The site to be covered mixes exposed aromatic and aliphatic side chains with charged residues and bare backbone groups, spread over several strands and loops. A binder has to bury the greasy parts without stranding the polar ones. The target is a FimD/PapC C-terminal domain-containing protein from Enterobacteriaceae, and the binder is a helical miniprotein of 94 residues.

Target sequence: MADFNTRVGRRVLMTLLYRGLPVPFGAEAKLKEGGSGIVGDDGQVYLTGVPEEGEISVAWSGAKQCTVHYHLAEQPEGASIIMQEEECH

Starting binder: HESDEDIFIRFFARQLRRARRELERDRSAASIARYRRYRRSFGEHPRAFIRDAGIPDRELARRIAARFVAEFAGEGLSADEVREIVEAILEAAQ

Predicted complex (target, then binder):
């Protein structure tokens, strides 16, 4: 069986929730693969080069941090931004 | 219906505006660092956005640059800052 695939990174506008509330403005979200983004209003972060599934580390002031385990939803051809809500634990 | 480029520009314009307003109210090291991170991200993400479209497109890059100029006209960015970001966006189309 071939390897799982050669990844083409996706564009994602992800809404991050921590304990049911938006992750704070200014938090840093880091993909395991090395990409990163800065969380804006309403827990939203824009990330590019996102694999179809993986892990995102999220950290903000102090020692507060959490991890997202995600699997991207299918999207139609046409280079759409995936908009997806995830719980950060 | 809002296009992907409209979503992209609106999201980044909103975050940069908020970070700018926070900097104007509070010039702490944290506020300065946050503004610089958002500004850098806004210069870097259009390049990734264009690359991930799968077809390099000078017209897309020009539309993004024009929308950036329109969104930030009068927002207190220096002419040099606007030029630097626009040039980074247009360079990504090459």

All structures and binding outcomes here come from computation, and none is measured. Each variant is built on the best design so far, called the parent. Mutations are always in the binder.

## Variant 1

Problem: Binder I7 touches target I81, F12 rests on target Y46, and R18 lies against target F25 while forming a salt bridge with D41. What do I7L, F12I and R18Q do together?

Solution: The variant comes out behind in the prediction. The model finds no reliable pose, so new contacts are unknown. Glutamine cannot form a salt bridge and isoleucine has no ring, and either loss could matter.

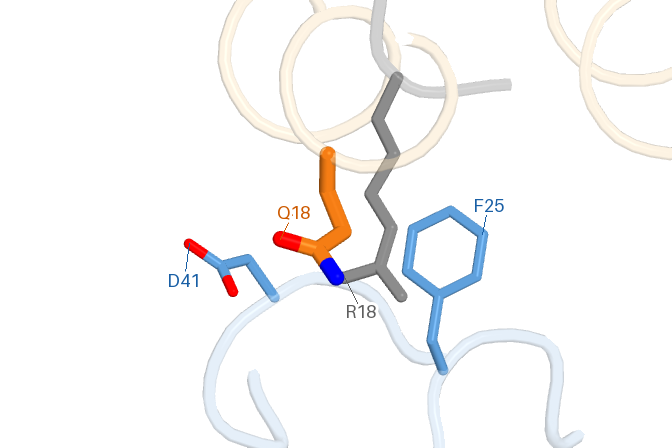
R18Q near target F25 and D41, with the old side chain in gray, the new one in orange and target residues in blue. Each close-up shows one of several predicted models, with close polar atoms joined by dashes; the description keeps to bonds found in a majority of the models.

## Variant 2

Problem: Binder R14 pairs with target D41 and D42, R34 touches target F25, S41 grazes target I38, and F49 meets target R11 and I81. How does R14Y, R34E, S41R and F49S fare?

Solution: The set is predicted to be harmful, and its placement is uncertain. Removing a charge beside two aspartates and a ring beside I81 may both contribute.

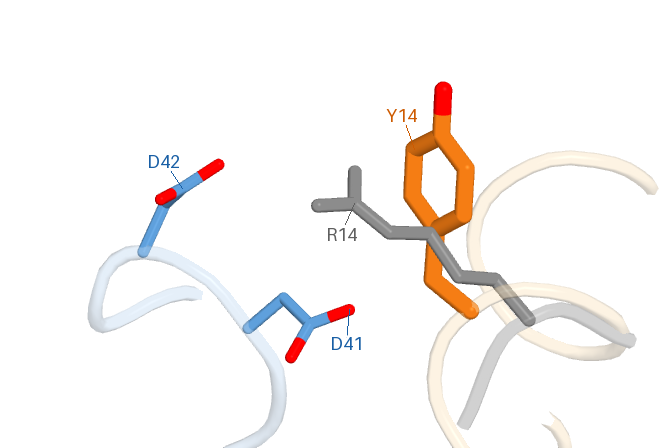
R14Y with target D41 and D42.

## Variant 3

Problem: Binder I7, F8 and E22 lie against target I81, Y46 and F25, respectively. What follows from I7M, F8Y and E22M?

Solution: By the model, this variant is less likely to bind. No trustworthy complex emerges, and the old contacts do not explain why such mild substitutions cost anything.

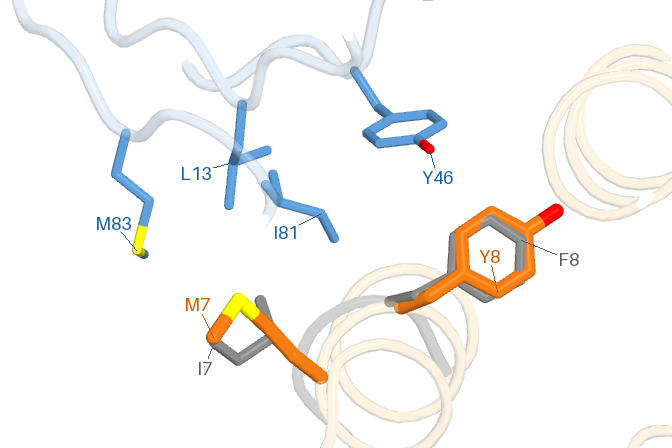
I7M and F8Y among target L13, Y46, I81 and M83.

## Variant 4

Problem: Binder Q15 covers target G40 and hydrogen-bonds to the backbone of D41, while L23 and A53 have no lasting target contact. What is the effect of Q15N, L23A and A53E?

Solution: This variant comes out ahead in the prediction and becomes the parent. N15 keeps both contacts and adds target F25, while A23 and E53 make no regular contact. The shorter amide may let the first helix sit closer, although the three mutations cannot be separated.

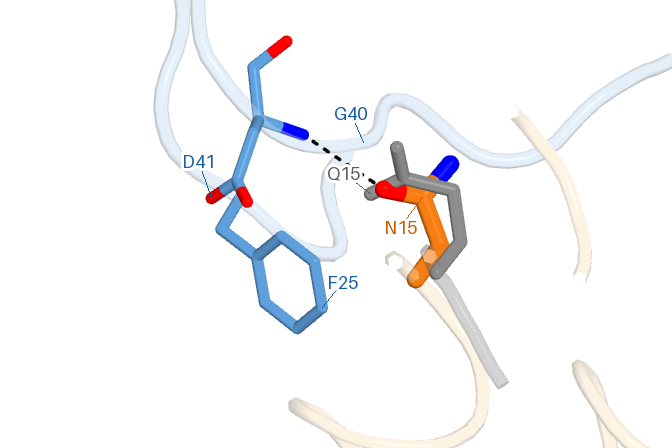
Q15N beside target F25, G40 and D41.

## Variant 5

Problem: Binder R14 touches target D41, E22 touches F25, and R34 touches F25 and G26. Binder Y38 rests on target F25 and I38 and hydrogen-bonds to the V39 backbone. What about R14F, E22Q, R34I and Y38R?

Solution: The variant falls far behind in the prediction, with no dependable pose. One plausible cause is that a flexible, charged arginine replaces a ring on a hydrophobic patch.

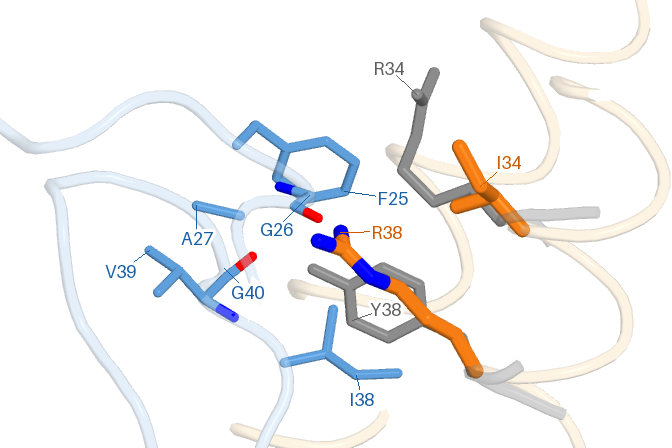
Y38R and R34I, laid onto the parent's pose near target F25, G26, I38 and V39.

## Variant 6

Problem: Binder D4 hydrogen-bonds to target S80, and F11 nestles among target L13, Q44, V45 and Y46. Binder Y38 covers target F25 and I38, and F49 touches target I81 while its backbone bonds to R11. How do D4L, F11W, Y38I and F49Q fare?

Solution: They are predicted to be very harmful, and the model cannot place the binder with confidence. Tryptophan may crowd the site around position 11, but two other rings and a hydrogen-bonding side chain disappear at the same time.

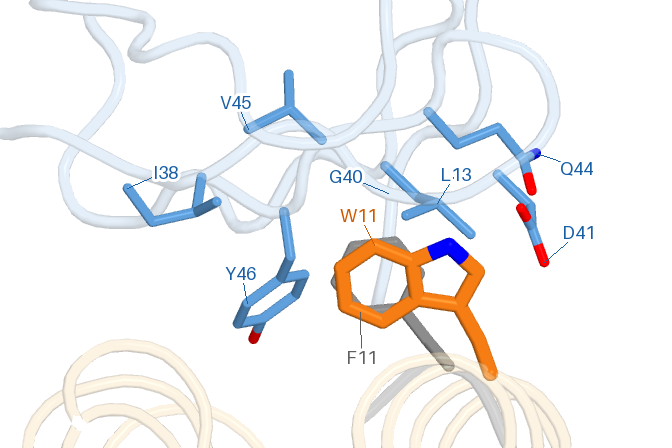
F11W with target L13, Q44, V45, Y46 and their neighbors.

## Variant 7

Problem: Binder R14 contacts target D41, while R34 and Y38 share target F25. What happens with R14Y, R34Y and Y38I?

Solution: Binding becomes much less likely, by the model, and no clear pose remains. Isoleucine is hydrophobic, but perhaps lacks the reach and flat face needed at position 38. A new ring at 34 does not rescue the set.

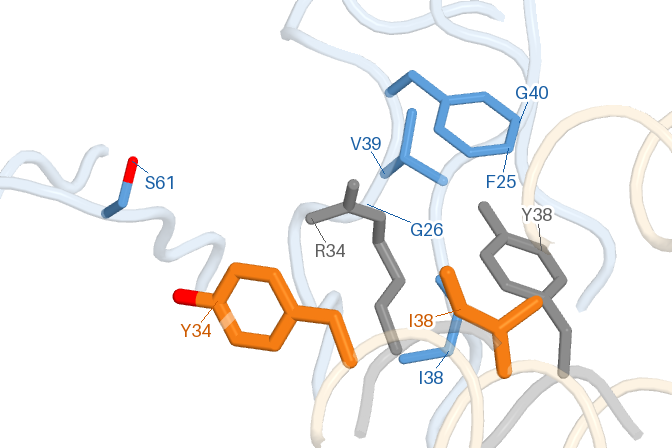
Y38I and R34Y near target F25, G26, I38 and V39.

## Variant 8

Problem: Binder F12 touches target Y46, R14 touches D41, A19 touches F25, and F49 meets R11 and I81. Where do F12H, R14K, A19V and F49N leave the design?

Solution: It lands far behind in the prediction, without a credible pose. Lysine preserves the charge at 14, so suspicion may fall on the two more polar replacements for phenylalanine, or on valine crowding target F25.

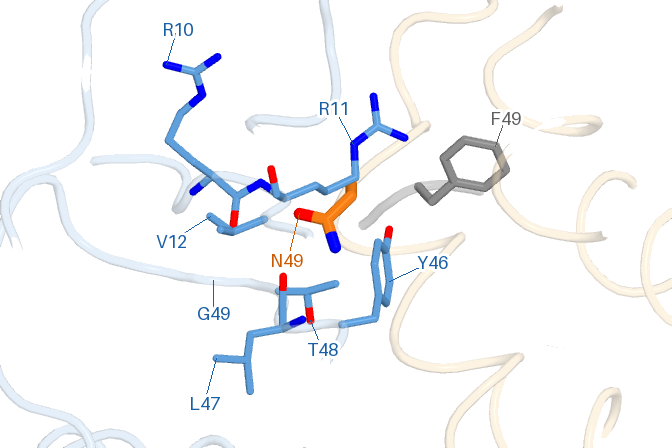
F49N, laid onto the parent's pose near target R11, Y46 and T48.

## Variant 9

Problem: Binder D4 bonds to target S80, N15 bonds to the target D41 backbone, and R18 pairs with that aspartate's side chain. What do D4T, N15R and R18V bring?

Solution: The model rates this variant far less likely to bind and leaves its pose unresolved. Arginine at 15 apparently cannot stand in for the one lost at 18, possibly because it is too long for the space over target G40.

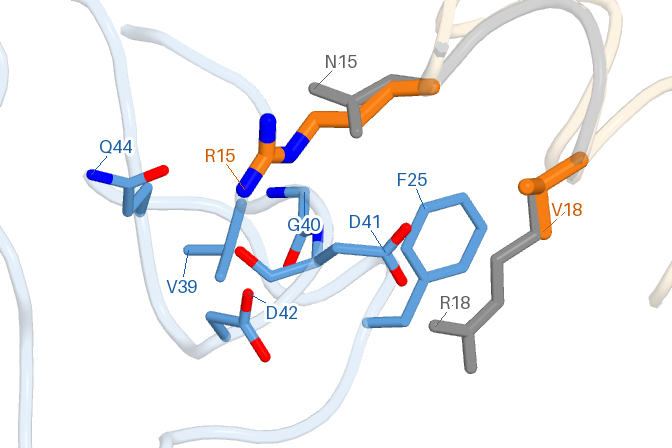
N15R and R18V, laid onto the parent's pose near target F25, G40, D41 and D42.

## Variant 10

Problem: Binder R18 spans target F25 and D41, R37 and Y38 both touch target I38, and H45 rests on target Y46. What is the result of R18P, R37M, Y38K and H45S?

Solution: The combination is predicted to be severely harmful, and no convincing complex forms. Proline tends to break a helix, and the salt bridge at 18 and ring at 38 go too, so several causes are plausible.

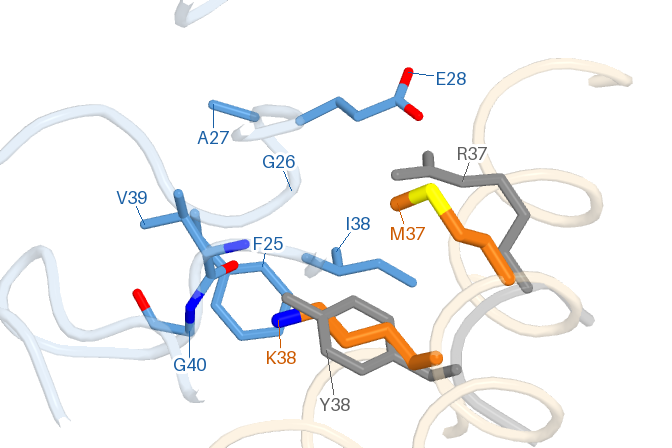
Y38K and R37M, laid onto the parent's pose near target F25, G26 and I38.

## Variant 11

Problem: Binder N15 sits over target G40, Y38 covers target F25 and I38, S41 brushes I38, and F49 meets R11 and I81. How do N15Y, Y38Q, S41V and F49D compare with the parent?

Solution: They come out far behind in the prediction, with the binder's position in doubt. Tyrosine may be too bulky at 15, while polar groups at 38 and 49 would cover hydrophobic surface poorly.

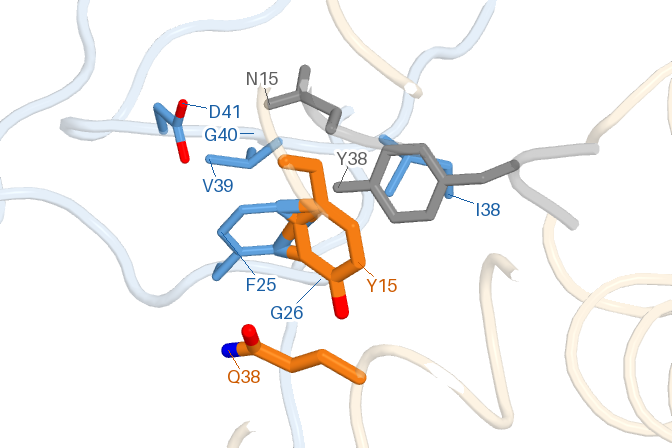
N15Y and Y38Q beside target F25, I38, G40 and D41.

## Variant 12

Problem: Binder F8 lies on target Y46, while N15 and R18 both engage target F25 and D41. What do F8M, N15K and R18Y do?

Solution: Predicted binding drops sharply, and the pose is unreliable. Like variant 9, this one puts a long cation at 15 and removes arginine from 18, suggesting that the charge is not easily relocated.

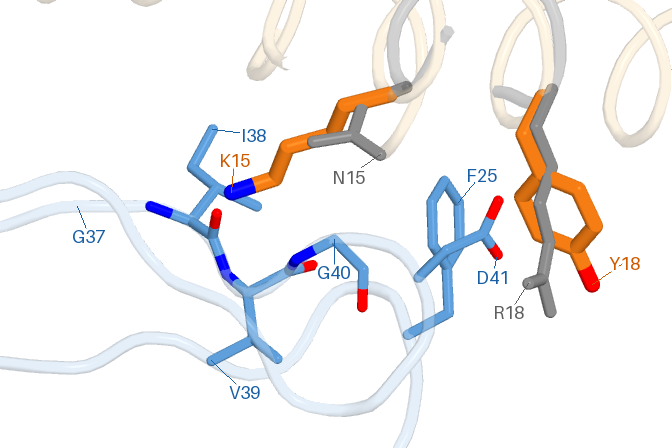
R18Y and N15K, laid onto the parent's pose near target F25, G40 and D41.

## Variant 13

Problem: Binder D4 bonds to target S80 and touches I81, and R34 touches target F25 and G26. Binder Y38 covers target F25 and I38 and bonds to the V39 backbone, while A93 has no lasting contact. What follows from D4N, R34T, Y38F and A93V?

Solution: The variant comes out far ahead in the prediction and is the new parent. N4 hydrogen-bonds to the backbone of target A79 and I81, T34 keeps F25, and V93 stays out of contact. F38 retains F25 and I38 but gives up the hydrogen bond. Elsewhere, binder R37 gains a bond to the target G26 backbone, while E22 and H45 lose their contacts.

Of the replacements at 38, only phenylalanine keeps the ring, which suggests that the ring matters more than the hydroxyl. Asparagine at 4, unlike aspartate, can both donate and accept hydrogen bonds. Neither mutation is tested alone.

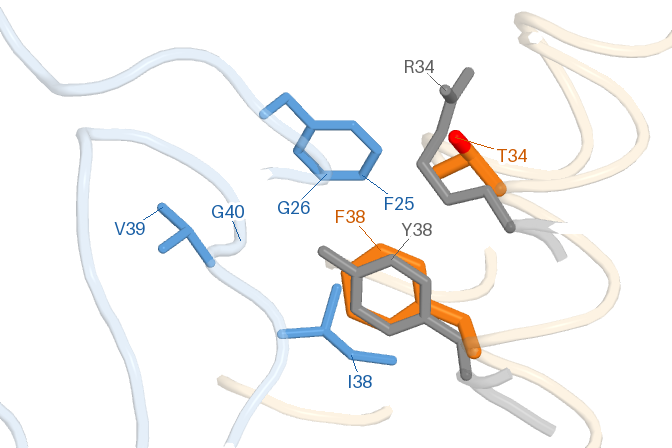
Y38F and R34T near target F25, G26, I38 and V39.

## Variant 14

Problem: Binder D6, E24 and P46 make no sustained contact with the target. What comes of D6E, E24D and P46L?

Solution: The set is predicted to be helpful and is carried forward. The new residues also stay off the target, but binder H45 regains target Y46. Replacing the neighboring proline may steady the second helix, though the contacts cannot establish this.

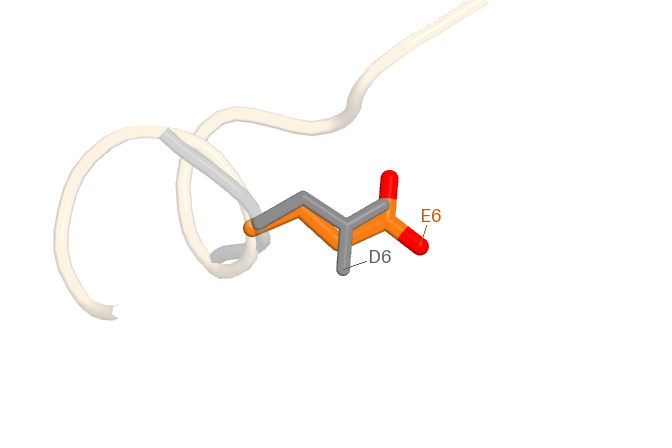
D6E, with no target residue close enough to draw.

## Variant 15

Problem: Binder F11 sits among target L13, Q44, V45 and Y46, and E53 now forms a salt bridge with target R11. Binder A73 and G74 lie in a loop without lasting contacts. How do F11Y, E53V, A73P and G74D fare?

Solution: By the model, the variant is less likely to bind. Y11 keeps its packing and adds hydrogen bonds to the backbone of target I38 and Q44, and binder H45 gains target L47 and T48. V53, however, only grazes R11. The lost salt bridge, the cost of burying a hydroxyl or strain in the altered loop could outweigh those extra contacts.

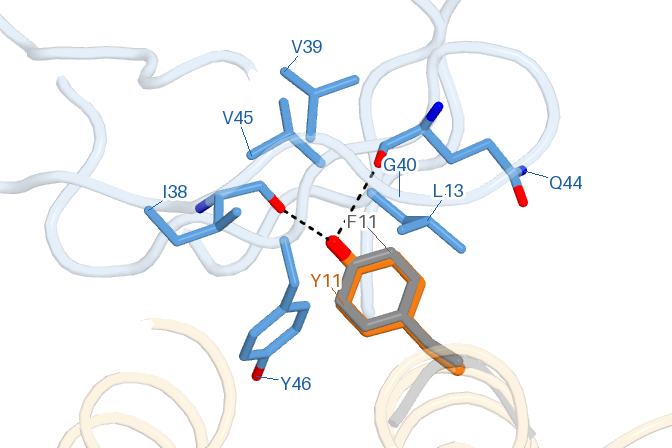
F11Y among target L13, I38, Q44, V45 and Y46.

## Variant 16

Problem: Binder D52 rests against target R11, while E2, E6 and E44 have no regular target contact. What do E2L, E6Q, E44P and D52R change?

Solution: They are predicted to be harmless but no real help, so the parent stays. R52 still touches R11 and bonds to the target G9 backbone, but brings two positive charges together, and these effects may cancel. Binder F38 also loses a contact with target G40.

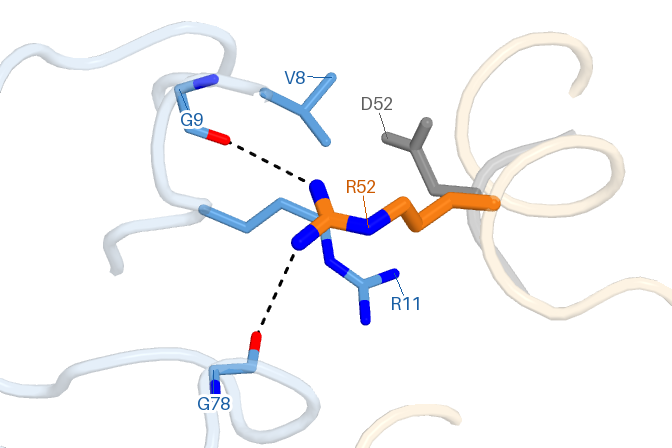
D52R near target G9 and R11.

## Variant 17

Problem: Binder S31, F42, E44 and S78 all lack persistent target contacts. What is the effect of S31T, F42L, E44P and S78N?

Solution: This variant comes out ahead in the prediction and replaces the parent. None of the new residues holds a target contact, and binder F38 loses its touch on target G40. The contacts do not explain the gain, which may lie in the binder's own fold.

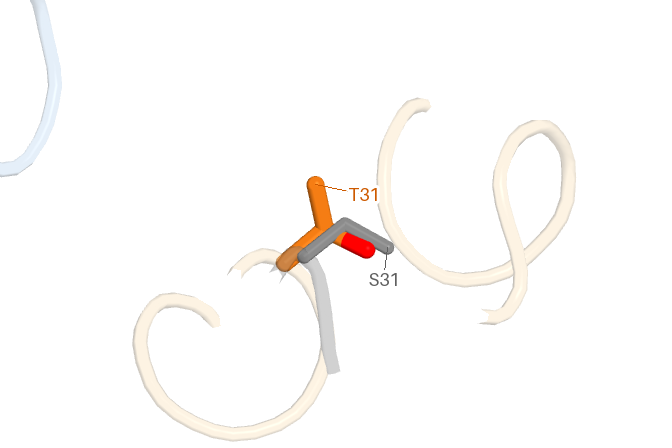
S31T, with no target residue near enough to draw.

## What the target wants

Variant 17 is the best design overall, combining the mutations of variants 4, 13, 14 and 17. It comes out far ahead of the start in the prediction, with a confidently modelled interface.

Final binder: HESNEEIFIRFFARNLRRARREADRDRSAATIATYRRFRRSLGPHLRAFIRDEGIPDRELARRIAARFVAEFAGEGLNADEVREIVEAILEAVQ

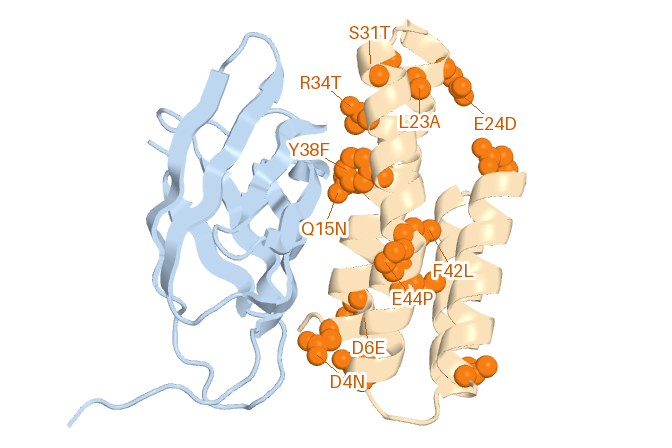
The final complex, with the target in pale blue, the binder in pale orange and side chains that differ from the start as orange spheres.

The predictions favor two hydrophobic clusters. In one, binder F11 sits among target L13, Q44, V45 and Y46, with F8, F12 and H45 also on Y46, and I7 on L13, I81 and M83. In the other, binder F38 covers target F25 and I38, helped at F25 by the small A19 and T34.

Around these, the model favors short amides that reach backbone: binder N4 at target A79 and I81, and N15 at target D41. It also favors complementary charges, with binder R18 against target D41 and binder D52 and E53 beside target R11. Binder R10 and R37 add hydrogen bonds to target Q44 and the G26 backbone.

The predictions argue against a nonaromatic residue at binder position 38, a long or bulky one at 15, and the loss of R18. Every variant that replaces binder F8, F11, F12, R14 or F49 also falls behind. Since mutations always come in groups, these are patterns and not isolated effects. Extra hydrogen bonds do not guarantee a better prediction, and positions away from the interface can still improve it.